User: The target is the NUDIX-family ADP-ribose pyrophosphatase YjhB, from the Terrabacteria group.

Target sequence: MEYWDIYDKDKMPTGRTMERNDWNMADGDYHLTVLGAIKRPDGRFLITQRKLNKQWAPGVWEVSGGGVSAGESSEKAVWREVSEEVGLDVRQARSGGYVFTYRRDNPEEKNNYFVDVYCYEMDITEADVVLQAAEAEDFMFATVEEIKALAAKGMFLHYDSIRQIFE

Starting minibinder: QEPLEIDEEELEELFEDFVEEMRDLYGDDDDDDYEAEAELVPLSDNGRDFMAVFYYQIGDTTFIFRFPIRLR

Predicted complex (target, then binder):
Amino acid sequence: MEYWDIYDKDKMPTGRTMERNDWNMADGDYHLTVLGAIKRPDGRFLITQRKLNKQWAPGVWEVSGGGVSAGESSEKAVWREVSEEVGLDVRQARSGGYVFTYRRDNPEEKNNYFVDVYCYEMDITEADVVLQAAEAEDFMFATVEEIKALAAKGMFLHYDSIRQIFE
Amino acid sequence: QEPLEIDEEELEELFEDFVEEMRDLYGDDDDDDYEAEAELVPLSDNGRDFMAVFYYQIGDTTFIFRFPIRLR
Repeated sequence: MEYWDIYDKDKMPTGRTMERNDWNMADGDYHLTVLGAIKRPDGRFLITQRKLNKQWAPGVWEVSGGGVSAGESSEKAVWREVSEEVGLDVRQARSGGYVFTYRRDNPEEKNNYFVDVYCYEMDITEADVVLQAAEAEDFMFATVEEIKALAAKGMFLHYDSIRQIFE
Repeated sequence: QEPLEIDEEELEELFEDFVEEMRDLYGDDDDDDYEAEAELVPLSDNGRDFMAVFYYQIGDTTFIFRFPIRLR
């Protein structure tokens, strides 16, 4: 069973934990997630497509990310998620790291969270990517224009929240 | 992260630039109801070293940027 640390609205650890996907959060309690965008020197971003049989957002494109486990730092979580999902080690990136955080308040869904957004520059090709086949249908190195086109069709997750990394 | 050396006037201008940029990126023209705030959190008791925190809130989302500064 995976647990998440609970943070307050100022992103301070409360010392409490919650079970992963326990969607009964009180107002003022937050869990933490990460997004790890990978950008090539040519400006293309590595994006992955969710499996077509996924219950939520099937076939939609995204950057790598996931929940931060209890006791895990944000930085370690983004290393782990990228490694698991696309087989890359962001500690080998030429540059980049943490960019910004956003906080989402969803009291009606009882799911409040922070997202730490990272962006790394890596000089990689398709041969370097090892896709997590159980979770992803495909990947591509997409231009910003291609990402915007996907977002306009509702086919790119979190675009509005992270659009600044594409500018 | 190495602190940004800055005086109070430069910091105020940096915050104003931040708000303008966030409005350009995330503002919805007709129903743009946002709030923005800056906070300085002491990193020591020397009166010079702070974590600057800029907030931009629109809708259900609050964007948060943190960076160390050294006031001169």

All structures and binding effects here, however plausible, are computed rather than measured.

What do F63L and I64W, in the binder's fourth strand, do?

Expert: They bring a large predicted loss. At the start, binder F63 lies against target F100, Y102 and S161, while I64 pairs its backbone with target T101 and contacts F114. The edited binder cannot be placed reliably, so crowding by tryptophan is only a guess. The start remains the working design.

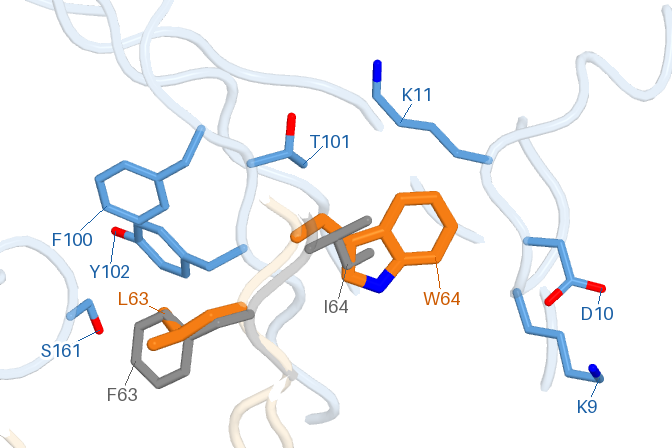
I64W and F63L, with old side chains gray and new ones orange, near target residues in blue, including F100, T101 and Y102. Throughout, dashed lines are the polar contacts of just the one model drawn; some don't hold up in repeat predictions, and the text doesn't count them.

User: What about D60L in a binder loop, with R66F in strand 4?

Expert: Predicted binding is about unchanged. Leucine gives up D60's salt bridge to target R104 but keeps the backbone hydrogen bond to D105, suggesting that the charge is dispensable. Binder position 66 only grazes the target with either side chain.

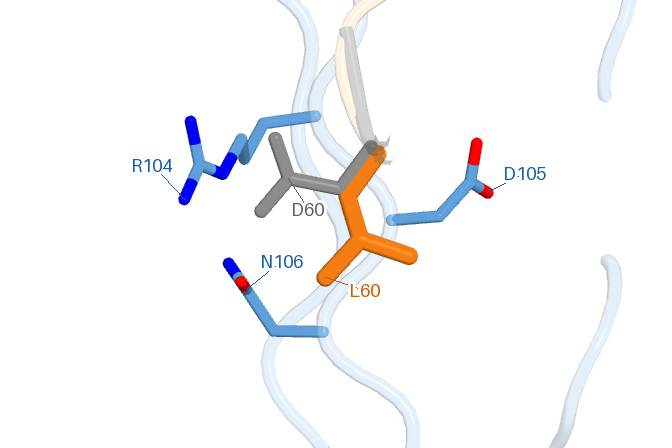
D60L beside target R104, D105 and N106.

User: And Y26F in the binder's first helix, with R66Q?

Expert: This scores level with the working design. Without its hydroxyl, residue 26 loses a hydrogen bond to target Q164 but still rests on R163. Binder F65 also loses contact with Q164, while glutamine at 66 brushes target Y98 as arginine does.

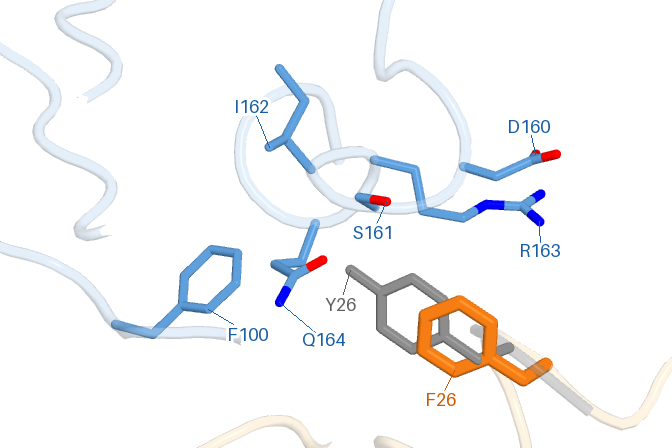
Y26F with target R163, Q164 and their neighbours.

User: How does L25E, in helix 1, fare with I64W?

Expert: The pair is predicted to impair binding severely. Binder L25 contacts target Q164 and E167 and bonds to R163 through its backbone; the variant has no dependable pose. Glutamate might be repelled by E167, and both designs with I64W fall sharply, but neither edit is isolated.

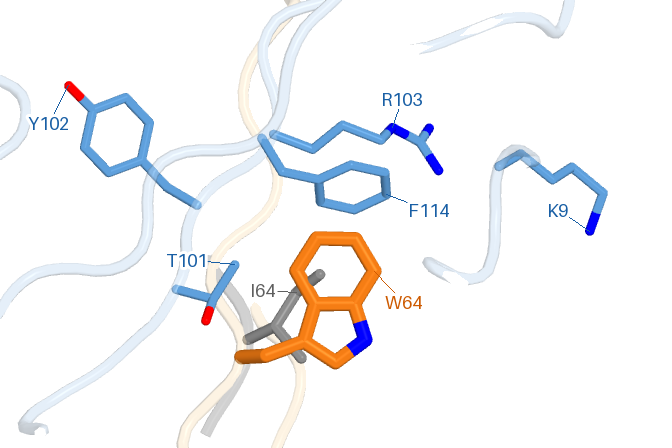
I64W among target K9, T101, Y102, R103 and F114.

User: What follows from M22S, in helix 1, plus D60A?

Expert: The modelled interaction holds steady. Serine drops the faint contact of M22 with target Q164. Alanine, like leucine, loses the salt bridge to target R104 and retains the bond to D105, which needs only backbone atoms.

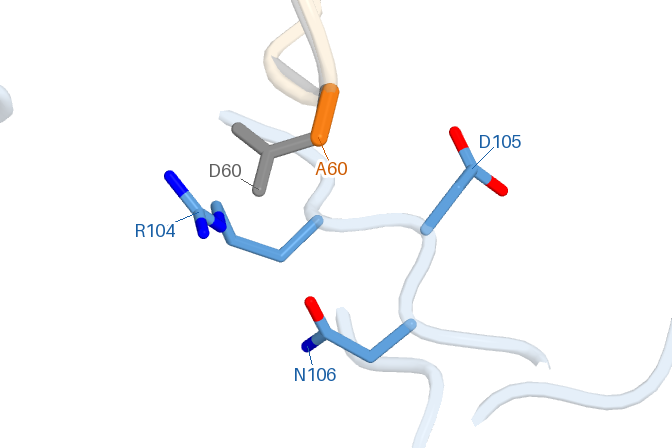
D60A next to target R104, D105 and N106.

User: Suppose strand 4 takes F63Y and F65P?

Expert: That is expected to be a weaker binder. Both original phenylalanines lean on target F100, and F65 also reaches target Q164. The new contacts are uncertain, but proline lacks a backbone NH and suits strands poorly, so it may distort this one.

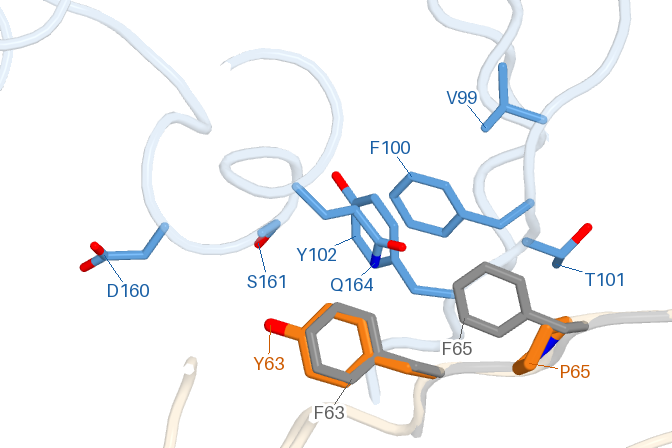
F63Y and F65P near target F100, Y102, S161 and Q164.

User: What happens with D60W and F63D?

Expert: The design scores far below the working design. No trustworthy pose shows what replaces the salt bridge to target R104 or the ring contacts with target F100 and Y102. Burying aspartate's charge against those aromatics is plausibly costly, though tryptophan may contribute.

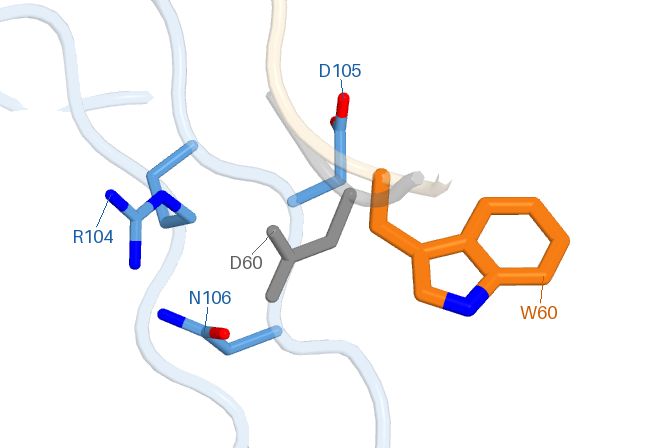
D60W, laid onto the earlier design's pose, by target R104, D105 and N106.

User: And F63N with I64M?

Expert: There is no clear predicted change. Asparagine only skims the patch that F63 covers, while methionine keeps the contacts with target T101 and F114 and adds D10. Binder E39 gains a salt bridge to target K9, though close to the like-charged D10, and binder V41 meets D10. These gains may offset the losses, which include hydrogen bonds to target R163 and R104.

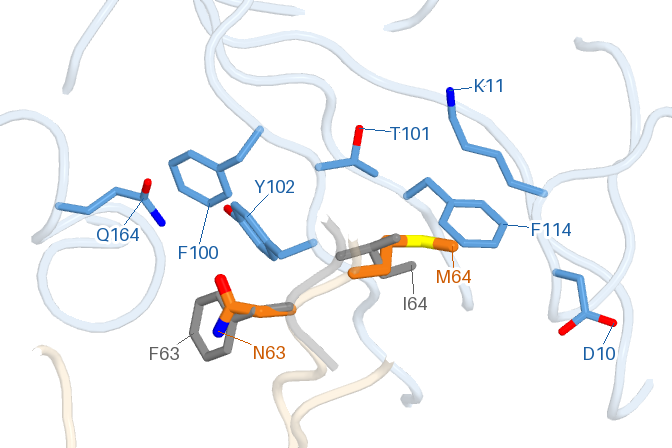
I64M and F63N amid target D10, F100, T101, Y102 and F114.

User: How about D60E and I64F?

Expert: The modelled interaction gets weaker. Glutamate preserves the charge that pairs with target R104, so suspicion falls on fitting a rigid ring where isoleucine meets target T101 and F114. The placement is too uncertain to confirm that. The working design is still the start.

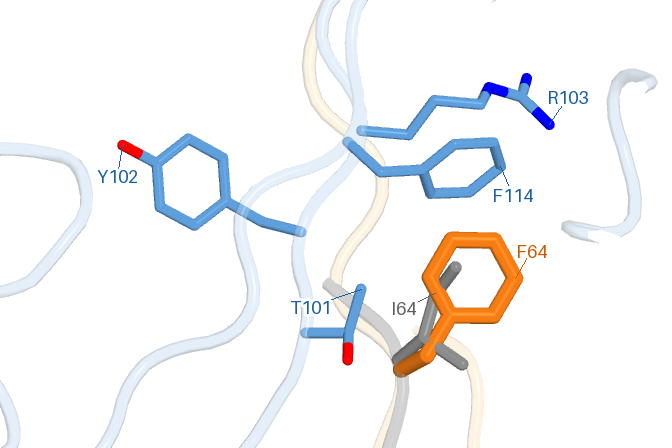
I64F with target T101, Y102, R103 and F114.

User: What do E39R in strand 2 and T62I in strand 4 do?

Expert: They bring a large predicted gain, and both enter the working design. Binder E39 has no stable partner, whereas arginine forms a salt bridge with target D10, despite the positive K9 nearby. Isoleucine, well suited to strands, keeps threonine's backbone pairing and packing with target R103.

Binder V41, M51 and Y55 also pick up target D10, M12 and K9 respectively, while hydrogen bonds from binder D60 and T61 are lost. A broader hold on the target's K9 to M12 loop may explain the gain, though the credit cannot be divided between the edits.

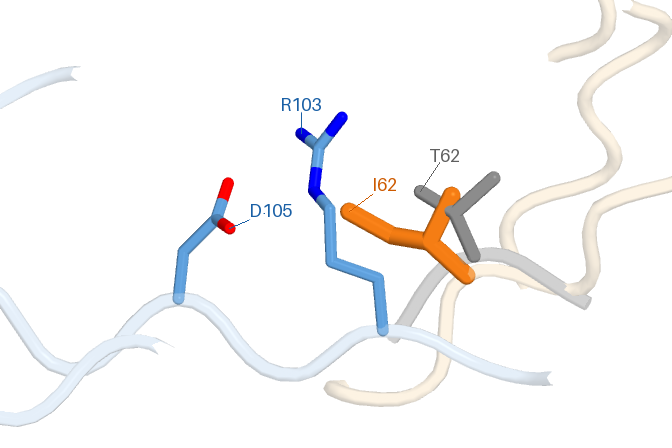
T62I alongside target R103 and D105.

User: From there, what about Y26F and F63L?

Expert: These are predicted to impair binding. Residue 26 loses target Q164 but stays on R163, and leucine retains only F100 of the target's F100, Y102 and S161 patch. Since Y26F appears in an earlier neutral design, the reduced coverage at 63 is the likelier cause, although the background differs.

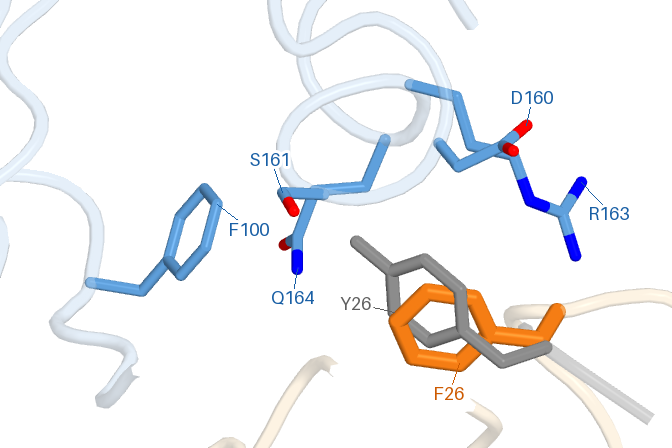
Y26F near target F100, S161, R163 and Q164.

User: And L25Y with Y55R, in strand 3?

Expert: The result is expected to be a much weaker binder. In the working design, L25's backbone bonds to target R163, and Y55 hydrogen-bonds to target D10 and the backbone of K9. Arginine may fail to reproduce that geometry, but without a reliable pose the cause stays open.

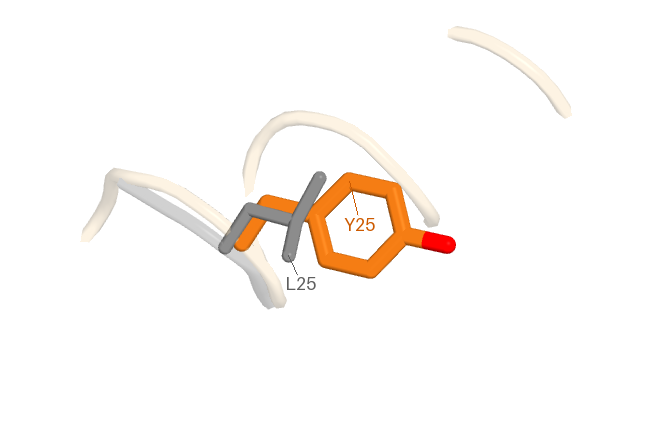
L25Y laid onto the earlier design's pose, with no target residue close enough to draw.

User: How do Y26H and I64V fare?

Expert: They are predicted to improve binding, and both join the working design. Histidine only brushes target R163 and Q164, giving up tyrosine's packing and hydrogen bond. Valine keeps the backbone bond to target T101 and the contact with F114, and trades R103 for Y102. Its smaller branched side chain may let the paired strands settle together, though the contacts alone don't establish why the design improves.

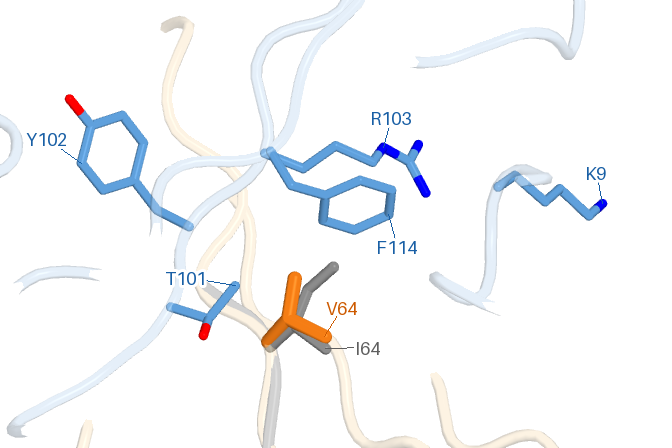
I64V among target K9, T101, Y102, R103 and F114.

User: What comes of I58V, in strand 3, with F63Y?

Expert: It scores about the same as the working design. Position 58 makes no lasting target contact either way. Tyrosine keeps the ring on target F100 and S161, adds Y102, and hydrogen-bonds to the backbone of D160 and S161, while binder L25 loses its bond to target R163. New hydrogen bonds need not pay off, since they replace bonds to water.

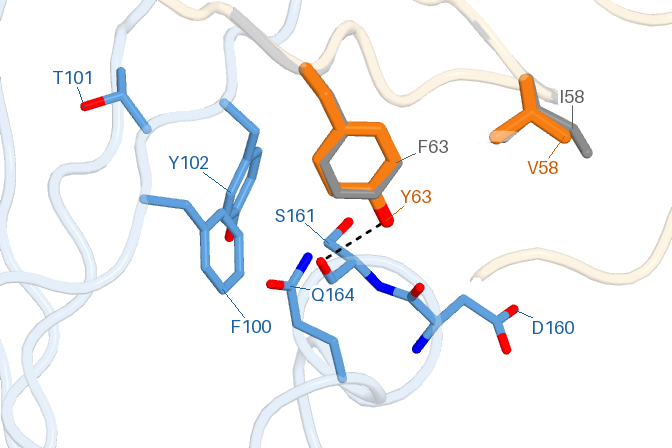
F63Y and I58V with target F100, Y102, D160 and S161.

User: What about R39T and V64I?

Expert: The modelled interaction gets much weaker. Short, neutral threonine hardly reaches target D10, so arginine's salt bridge and packing disappear. Isoleucine keeps the backbone bond to target T101 but shifts its packing from Y102 to T101. Each edit removes a residue that arrives with a predicted gain, so both may matter.

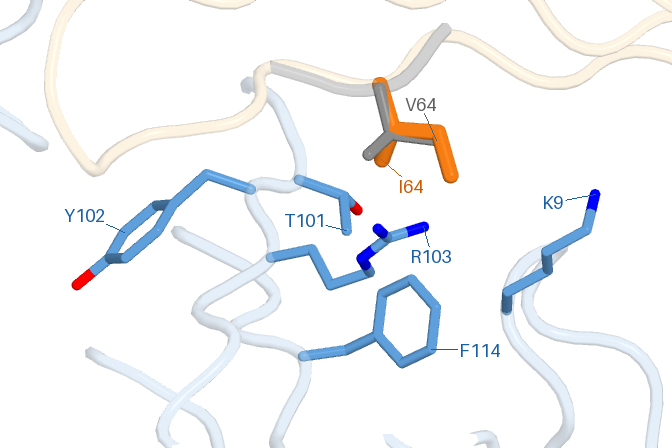
V64I beside target T101, Y102, R103 and F114.

User: And R23I with L25F, both in helix 1?

Expert: Predicted binding stays much the same. Neither residue at 23 engages the target steadily. Phenylalanine at 25 exchanges the backbone bond to target R163 for contact with Q164, suggesting some latitude here.

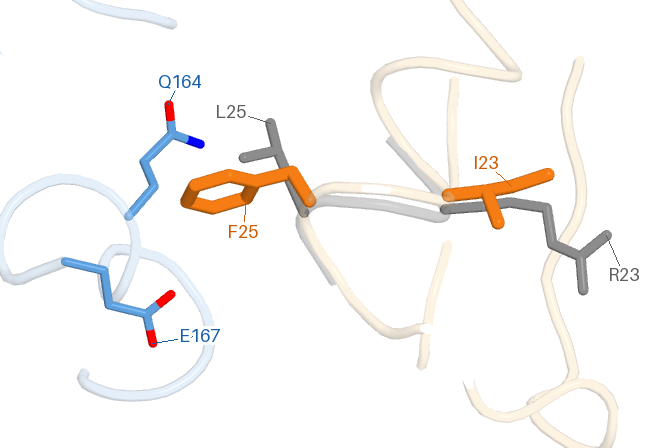
L25F and R23I with target Q164 and E167.

User: Suppose the binder takes H26Y and Y55A?

Expert: That gives a predicted loss. Tyrosine at 26 restores close contacts and hydrogen bonds with target R163 and Q164, but alanine cannot make Y55's bonds to target K9 and D10, and binder V64 slips off target Y102. The hold on the loop seems to be worth more than the extra helix contacts.

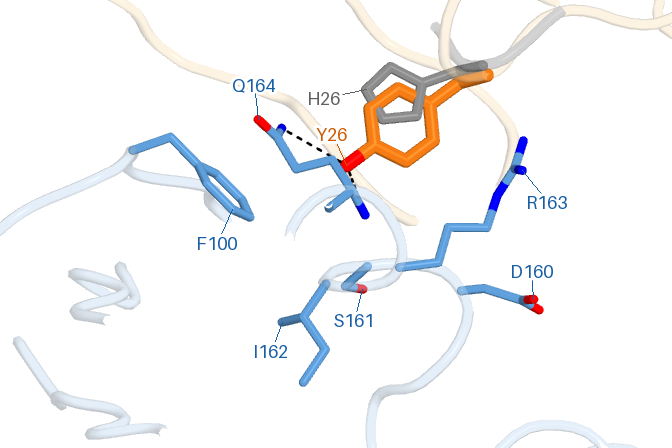
H26Y next to target R163, Q164 and nearby residues.

User: What happens with R39N and D60Q?

Expert: Neither a gain nor a loss is predicted. Asparagine replaces the salt bridge to target D10 with a hydrogen bond, and glutamine keeps residue 60's backbone bond to target R104. Set beside the threonine design, this suggests that a polar link to D10 can suffice without a positive charge.

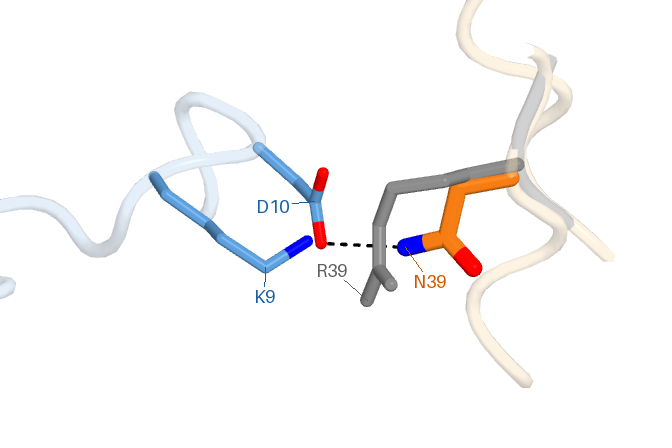
R39N by target K9 and D10.

User: How about V41Y, in strand 2, with V64L?

Expert: This scores far below the working design. Binder V41 nestles against target D10 and M12; tyrosine hydrogen-bonds to D10 but leaves M12. Meanwhile binder R39 loses its salt bridge to D10, and Y55 its bond to target K9. Leucine keeps valine's contacts, so the likelier explanation is that the bulky tyrosine displaces its neighbours from the loop.

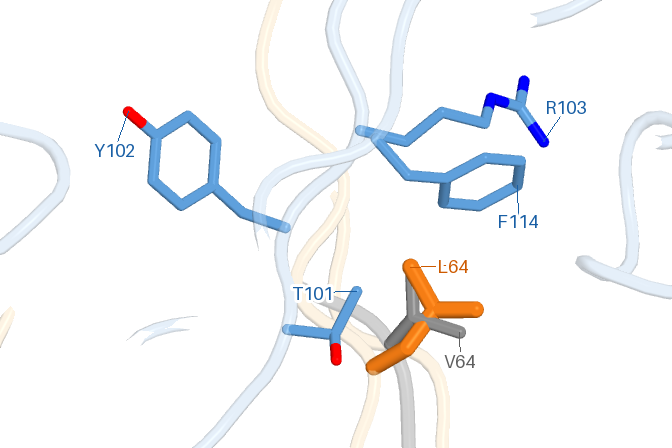
V64L amid target T101, Y102, R103 and F114.

User: Which design is best overall?

Expert: The one carrying Y26H, E39R, T62I and I64V. It is expected to be a much stronger binder than the start, and its interface is modelled with confidence.

Final sequence: QEPLEIDEEELEELFEDFVEEMRDLHGDDDDDDYEAEARLVPLSDNGRDFMAVFYYQIGDTIFVFRFPIRLR

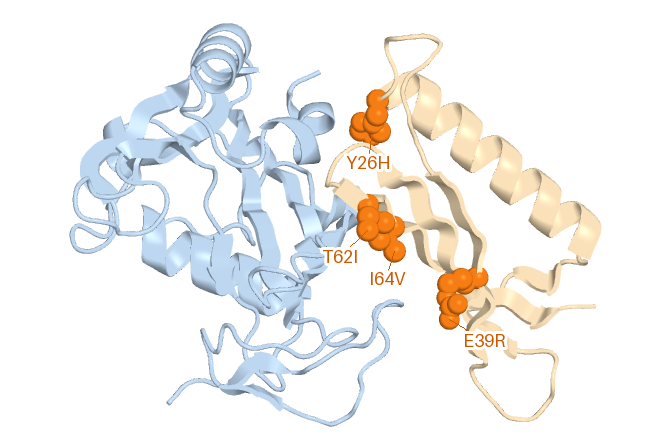
The whole final complex, with the target pale blue, the binder pale orange and side chains that differ from the start as orange spheres.

User: What does this target want from a binder?

Expert: The predictions favor a strand that pairs with target T101 and R103 through the backbones of binder positions 64 and 62. The best design has branched hydrophobic residues there, valine at 64 and isoleucine at 62. Between them, phenylalanine or tyrosine at 63 covers target F100 and S161, although asparagine is tolerated alongside I64M.

They also favor a hold on the target's K9 to M12 loop: arginine or asparagine at binder 39 to bond with target D10, a compact valine at 41, and tyrosine at 55. Binder position 60 accepts several side chains, apparently because its backbone does the work, and extra contacts from helix 1 bring no evident benefit.

The choices to avoid, each inferred from paired edits, are aromatics at 64, aspartate or leucine at 63, proline at 65, threonine at 39, tyrosine at 41, and alanine or arginine at 55.